# Substitutions in a minibinder against a nuclear transport factor 2 family protein

The target is a nuclear transport factor 2 family protein from Hyphomicrobiales, or possibly one domain of it, and the binder has 94 residues.

Target sequence: MALRDIWADYESAWAQTDPNKRSDALRRTLDGTFVYVDPNIRTEGHEQLSQYIGELQKNIPGMRVITRSFAEHHGSCLVNWTLEDGQDNAVAAGVTCGECGANGLLLKASVFYGSPAS

Starting design: NDDDDGGNGGISARERNDLLQLAWYLIFILIKIQKEERKTKKEIKIVIKEIKSGKNKEELQIILMILYTELAKLEKLERKVKKILKKVRKKLKQ

This is the structural model for those sequences.
């Protein structure tokens, strides 16, 4: 499975409001040691991230991640994205550096908010 | 593009990025407040149940008043942060 496909499946979890389906998407795309880090929080494993996503959804009803660009090389990816609410308002934007392990599962997502331009 | 928001009286690209970062930080703060509210509500439920058992009622009523005071402070803070977040989101919509 290509890294782009694994990443897209991981991103789908951010829009999944059913906690069981969200956890399933995270388990099938993330290594058990997966680290998510952004300027505000660092999570380890599937459960902490699933809970964080759920808390975000409570504050951003209809939340979804939209990939704007995707580049990859040698198991790393650089993804420009926007976060939209259920009314199509852009409520965040950023760049994520993702790392994939030898087992085809994601190991880390390092998130930086804001446009990388200028 | 530092200023590609259409150039019609909107905010610059740099300002937009700053507002997006602030909005995300405010949401993170809301999550922390909401977690503390839930914790306080659970403690209130426990204290109310213990009061019904009849032991240490006067002490537990003092604790209950402290917990309600803490909850009111948290709810007030949440409203203030939501108000700020609403202003930030309005600027982002332009």
């Amino acid at each position: 499975m290509a890294l782009r496909d694994i990443w897209a499946d991981y991103e789908s979890a951010w829009a999944q409001t059913d906690p069981n389906k969200r956890s399933d998407a995270l388990r099938r795309t993330l290594d058990g040691t997966f680290v998510y880090v952004d300027p505000n929080i660092r999570t380890e494993g599937h459960e902490q991230l699933s809970q964080y996503i759920g808390e975000l959804q409570k504050n951003i009803p209809g939340m979804r991640v939209i990939t704007r660009s995707f580049a990859e090389h040698h198991g790393s990816c650089l993804v420009n994205w926007t976060l939209e609410d259920g009314q199509d308002n852009a409520v965040a934007a950023g760049v994520t550096c993702g790392e994939c392990g030898a087992n085809g599962l994601l190991l880390k997502a390092s998130v930086f908010y804001g446009s990388p331009a200028s | 593009n530092d200023d590609d928001d259409g150039g019609n009286g909107g905010i610059s690209a740099r300002e937009r990025n700053d507002l997006l970062q602030l909005a995300w930080y405010l949401i993170f703060i809301l999550i922390k407040i909401q977690k503390e509210e839930r914790k306080t509500k659970k403690e209130i439920k426990i204290v109310i149940k213990e009061i019904k058992s009849g032991k240490n009622k006067e002490e537990l009523q003092i604790i209950l008043m402290i917990l309600y005071t803490e909850l009111a402070k948290l709810e007030k803070l949440e409203r203030k942060v939501k108000k700020i977040l609403k202003k930030v989101r309005k600027k982002l919509k332009q």

The starting design lays its first helix across the target. At one end, binder Asn17, Leu20 and Gln21 meet target Val91, Ala92 and Tyr113 to Ser115. In the middle, binder Trp24, Ile27, Phe28 and Ile31 rest against a surface that includes target Asn40, Leu56, Ile60, Leu83 and Tyr113. Farther along, binder Gln34, Lys35 and Arg38 face Glu55, Lys58 and Asn59 on a target helix.

All structures and outcomes here come from computation, and none has been measured experimentally. Each mutant is compared with the parent sequence, meaning the best design up to that point.

## The middle of the first helix

The modeled complex suggests that Phe28Asp greatly loosens binding. The binder's phenylalanine packs against target Asn40, whereas the mutant has no reliable placement on the target. A short, charged side chain probably cannot replace the ring's nonpolar surface and is costly to shield from water.

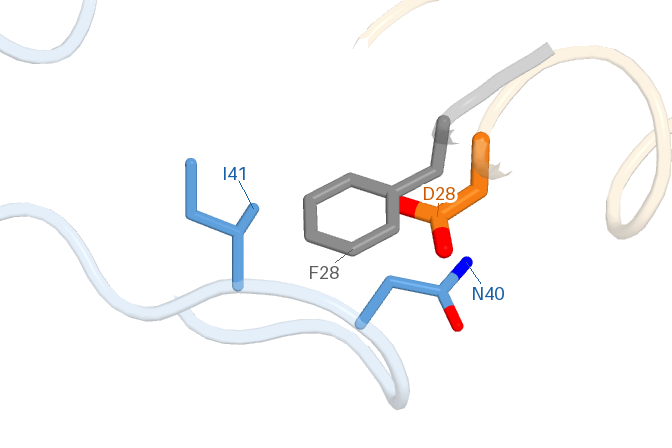
Phe28Asp near target Asn40 and Ile41, with the old side chain in gray, the new one in orange and target residues in blue. Throughout, dashed lines are the polar contacts of just the one model drawn; the text counts only contacts that most of the models share.

Predicted engagement of the target wanes with Leu30Lys. The leucine only grazes target Asn59, and the lysine forms a hydrogen bond to it. That added bond does not explain the decline, though it shows that a new contact need not improve a design.

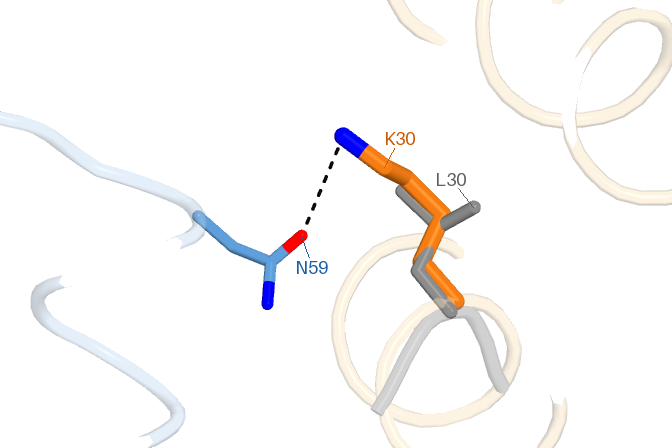
Leu30Lys beside target Asn59.

Trp24Tyr severely hurts predicted binding. The tryptophan lies against target Leu56, Leu83, Ala92 and Tyr113 and hydrogen-bonds to Tyr113, but tyrosine yields no dependable complex. Its rigid ring may fit this largely nonpolar site poorly or leave its hydroxyl without a partner.

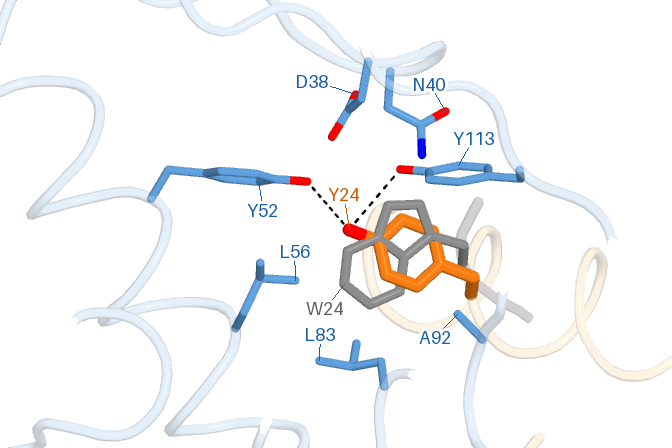
Trp24Tyr among target Asp38, Asn40, Tyr52, Leu56, Leu83, Ala92 and Tyr113.

With Trp24Met, the binder is predicted to hold the target more tightly. Methionine gives up the hydrogen bond and the contacts with target Leu56 and Leu83, keeps Ala92 and Tyr113, and reaches Ile60. Binder Gln21 also gains packing on target Gly114, and binder Phe28 on target Pro39 and Tyr113. A flexible, nonpolar chain plausibly adapts to the site better than either ring and lets its neighbors settle. This mutant becomes the parent sequence.

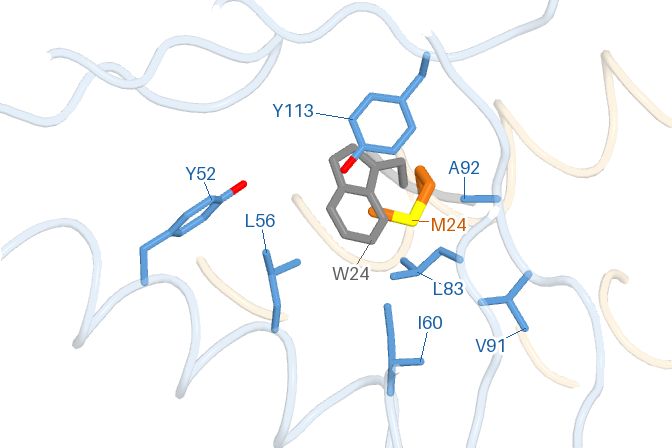
Trp24Met among target Tyr52, Leu56, Ile60, Leu83, Val91, Ala92 and Tyr113.

## Along the target helix and the Asn40 loop

The binder with Arg38Lys should bind about as avidly as the parent sequence, which is retained. The arginine forms a salt bridge with target Glu55 but also sits near the positive charge of target Lys58. Lysine makes no lasting contact, so the lost attraction and the relieved repulsion may roughly cancel.

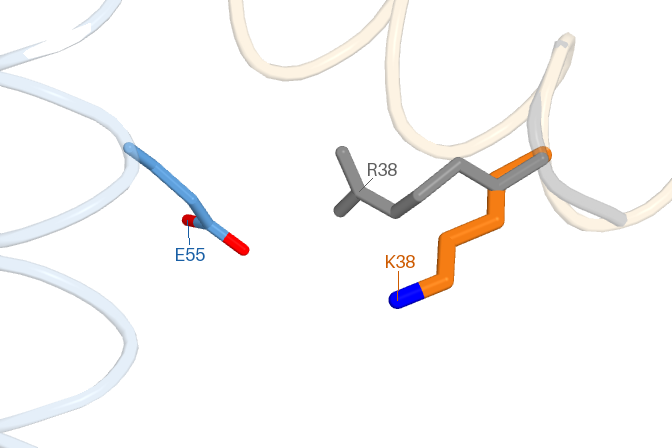
Arg38Lys near target Glu55.

The Leu30Tyr substitution sharply reduces predicted binding. In the current parent sequence the leucine packs against target Asn59, while the mutant cannot be positioned with confidence. Together with the lysine result, this suggests that a compact, nonpolar side chain suits the position better than a longer one with a polar tip.

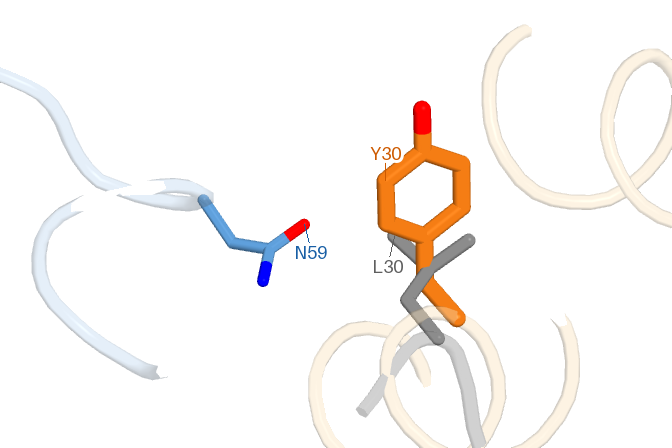
Leu30Tyr beside target Asn59.

Modeling indicates that Phe28Pro leaves binding much weaker. The phenylalanine now touches target Pro39, Asn40 and Tyr113, and no credible bound arrangement emerges with proline. Proline removes the large ring and lacks the backbone NH that a helix uses for hydrogen bonding, so both packing and helix shape probably suffer.

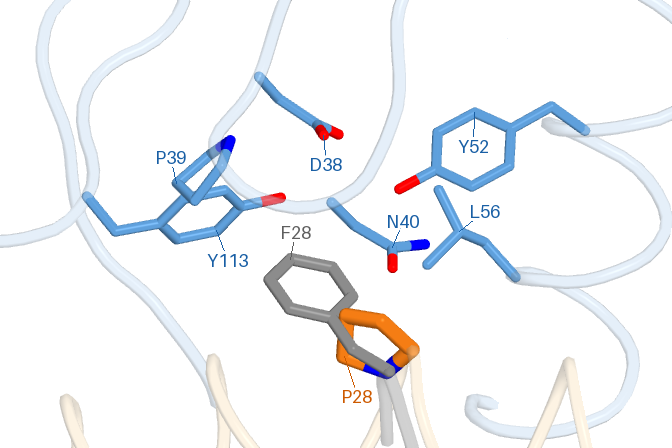
Phe28Pro laid onto the earlier design's pose, with target Asp38, Pro39, Asn40, Tyr52, Leu56 and Tyr113.

## The target strand around Ala92

Computed engagement of the target persists essentially unchanged with Leu20Ala. Leucine packs against target Val91 and Ala92, which alanine only brushes, while binder Met24 picks up target Leu83. The leucine's bulk appears dispensable, or its loss is offset nearby. The substitution is not carried forward.

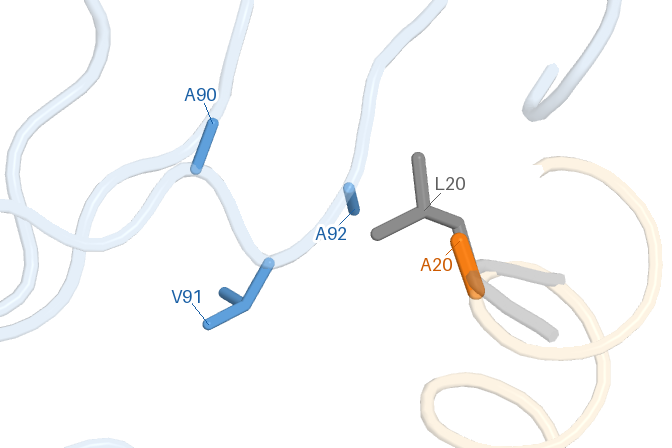
Leu20Ala beside target Ala90, Val91 and Ala92.

## The face toward Glu55 and Asn59

Ile31Lys is very damaging to predicted binding. Isoleucine sits against target Glu55 and Leu56, and the lysine mutant has no trustworthy docked position. Although the glutamate might seem to invite a positive charge, the site more likely needs nonpolar cover for Leu56.

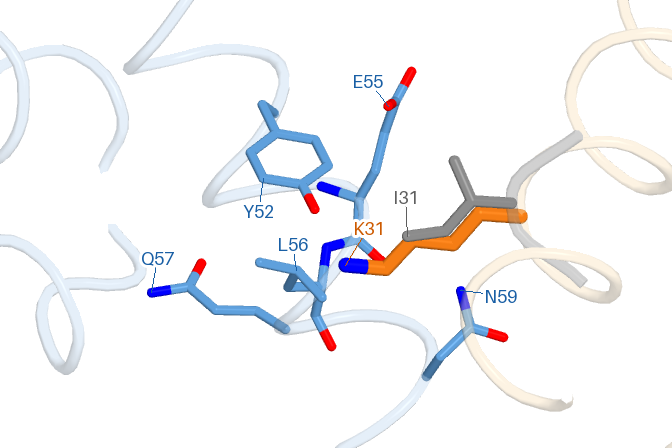
Ile31Lys laid onto the earlier design's pose, with target Tyr52, Glu55, Leu56, Gln57 and Asn59.

For Gln34Asn, the prediction is far looser binding. Glutamine packs against target Lys58 and hydrogen-bonds to Asn59, whereas asparagine scarcely reaches Asn59. Both carry an amide, so the loss of one methylene group probably leaves it too far from its partner.

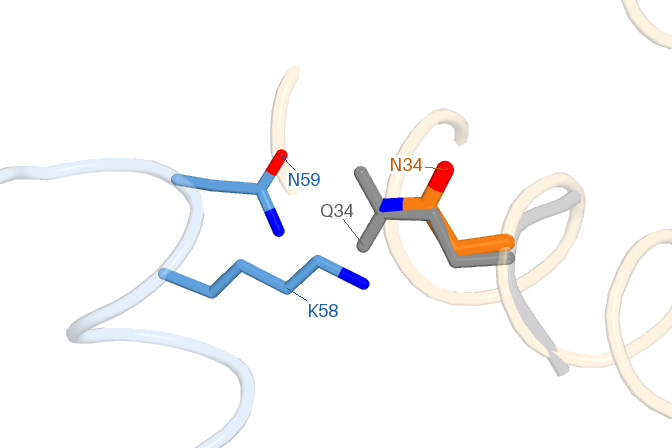
Gln34Asn beside target Lys58 and Asn59.

The Arg38Tyr mutant is expected to bind about as well as the parent sequence and is not adopted. Tyrosine loses both the salt bridge to target Glu55 and the proximity to Lys58, with no persistent contact in their place. As with lysine, the result implies that the arginine contributes little on balance.

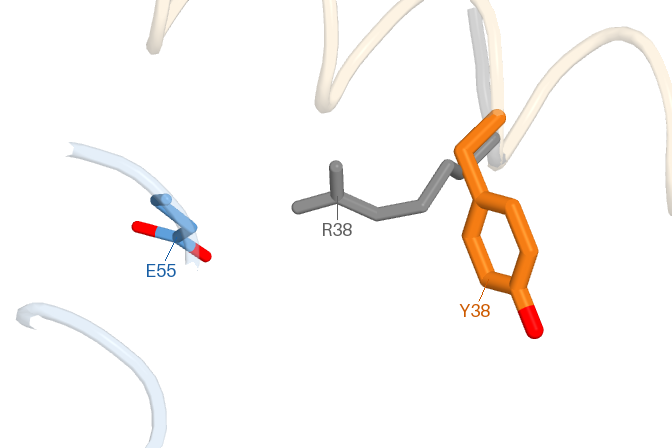
Arg38Tyr near target Glu55.

The Lys35Tyr substitution is roughly neutral for predicted binding, and the parent sequence stays. The lysine's salt bridge to target Glu55 disappears, tyrosine finds no stable partner, and binder Gln34 stops packing against target Lys58. The charge pair may be worth little because water competes for it.

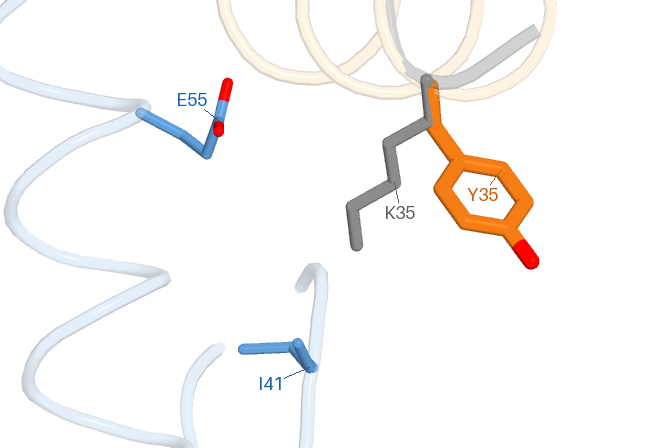
Lys35Tyr near target Ile41 and Glu55.

## The binder's N-terminal loop

The model suggests that Asn8Asp makes no appreciable difference to binding. Neither residue keeps contact with the target from this loop, so the added charge presumably faces solvent. Asparagine is retained.

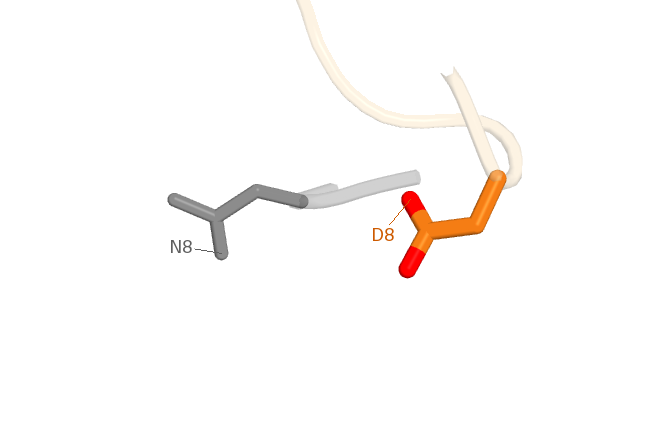
Asn8Asp with the old binder laid onto the new pose and no target residue close enough to be drawn.

## The Asn40 loop and Tyr113

Predicted engagement falls steeply with Phe28Lys. The ring's packing against target Pro39, Asn40 and Tyr113 gives way to a complex too uncertain to interpret. Lysine is long and favors helices, so its poor showing alongside aspartate and proline points to a need for broad nonpolar surface here.

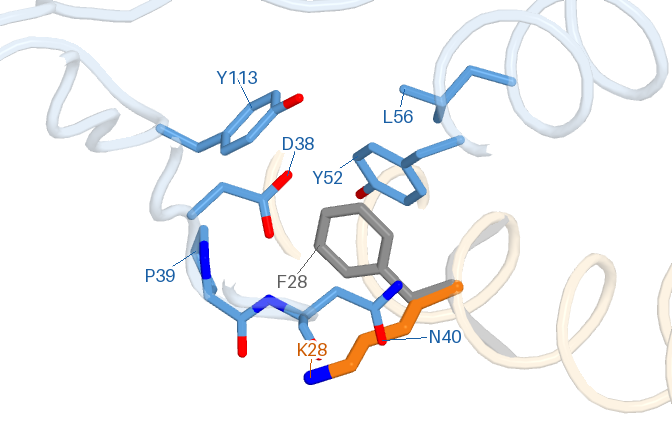
Phe28Lys laid onto the earlier design's pose, with target Asp38, Pro39, Asn40, Tyr52, Leu56 and Tyr113.

## The binder's second helix

Lys93Met leaves predicted binding about where it was and is not kept. Lysine lightly touches target Gln87 and Asn89, and methionine skims only Asn89. Binder Leu20 also loses its packing against target Ala92. These contacts appear too marginal to matter much.

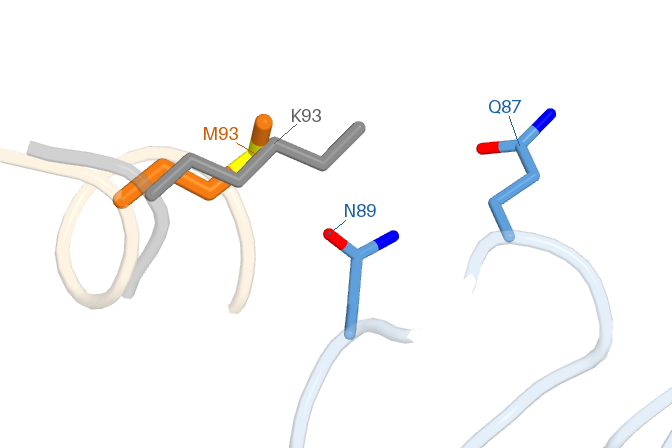
Lys93Met near target Gln87 and Asn89.

## The target backbone at Ala93 and Ser115

With Leu20Glu, the binder is computed to bind more tightly. Where leucine packs against target Val91 and Ala92, glutamate lies along Ala92 and Ala93 and hydrogen-bonds to the Ala93 backbone. Elsewhere, binder Met24 gains target Leu83, and binder Lys35 packs against target Glu55. Binder Phe28 trades target Pro39 and Tyr113 for Ile41, and binder Gln21 loses target Gly114.

Since alanine is neutral here and also brings Met24 to Leu83, the gain plausibly comes from the carboxylate accepting a bond from the strand's backbone NH, though the other shifts may contribute. This mutant, which retains Met24, becomes the parent sequence.

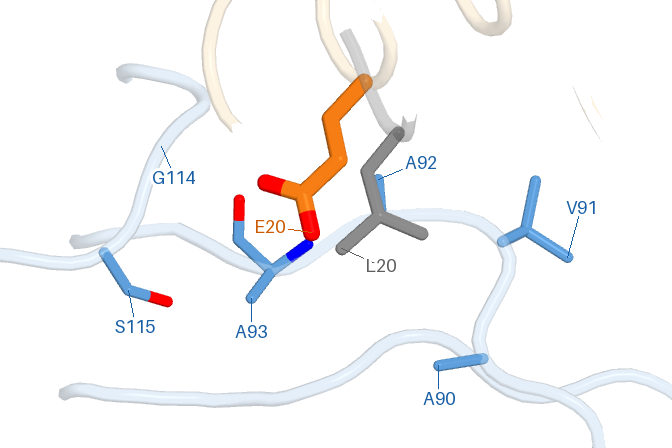
Leu20Glu near target Ala90, Val91, Ala92, Ala93, Gly114 and Ser115.

The binder with Asn17Asp should bind less avidly than the parent sequence. Asparagine packs against target Gly114 and hydrogen-bonds to the Ser115 backbone, while aspartate makes only glancing contact with them. Binder Glu20 also loses its bond and packing with target Ala93, and binder Phe28 shifts from target Ile41 back to Pro39 and Tyr113. Aspartate lacks the amide's hydrogen-bond donor and may repel Glu20, one helical turn away. The substitution is discarded.

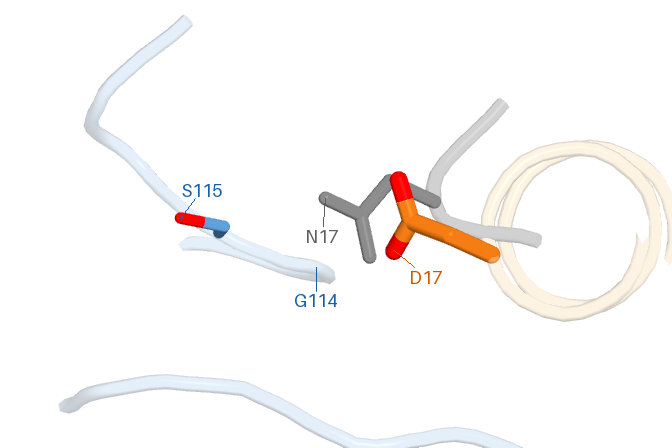
Asn17Asp beside target Gly114 and Ser115.

## The resulting complex

The best design overall carries Leu20Glu and Trp24Met. Its predicted binding is far better than that of the starting design, and its interface is modeled with confidence. In this complex, binder Ile31 also reaches target Tyr52. On the second helix, binder Arg89 forms a salt bridge with target Asp85, and binder Lys93 packs against target Asn89.

Final design: NDDDDGGNGGISARERNDLEQLAMYLIFILIKIQKEERKTKKEIKIVIKEIKSGKNKEELQIILMILYTELAKLEKLERKVKKILKKVRKKLKQ

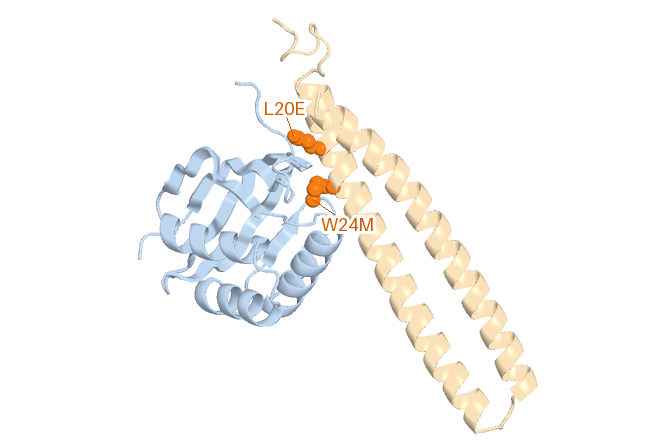
The whole final complex, with the target in pale blue, the binder in pale orange and the side chains that differ from the start as orange spheres.

## What this target wants from a binder

The predictions favor a helix with a nonpolar center flanked by well-placed hydrogen bonds. The center calls for flexible methionine at binder position 24 against target Leu83, Ala92 and Tyr113, phenylalanine at 28 by target Asn40 and Ile41, and isoleucine at 31 over target Tyr52 and Leu56. Leucine is preferred at 30, and Ile27 contacts target Ile60 but is untested.

On the flanks, the models favor a neutral amide at binder position 17 for the target's Ser115 backbone, glutamate at 20 for its Ala93 backbone, and the full reach of glutamine at 34 for its Asn59. Binder positions 8, 35, 38 and 93 tolerate the substitutions tried, even where a salt bridge is lost.

The predictions argue against charge or proline at binder position 28, lysine at 31, tyrosine at 24, lysine or tyrosine at 30, a shorter amide at 34, and aspartate at 17 alongside Glu20.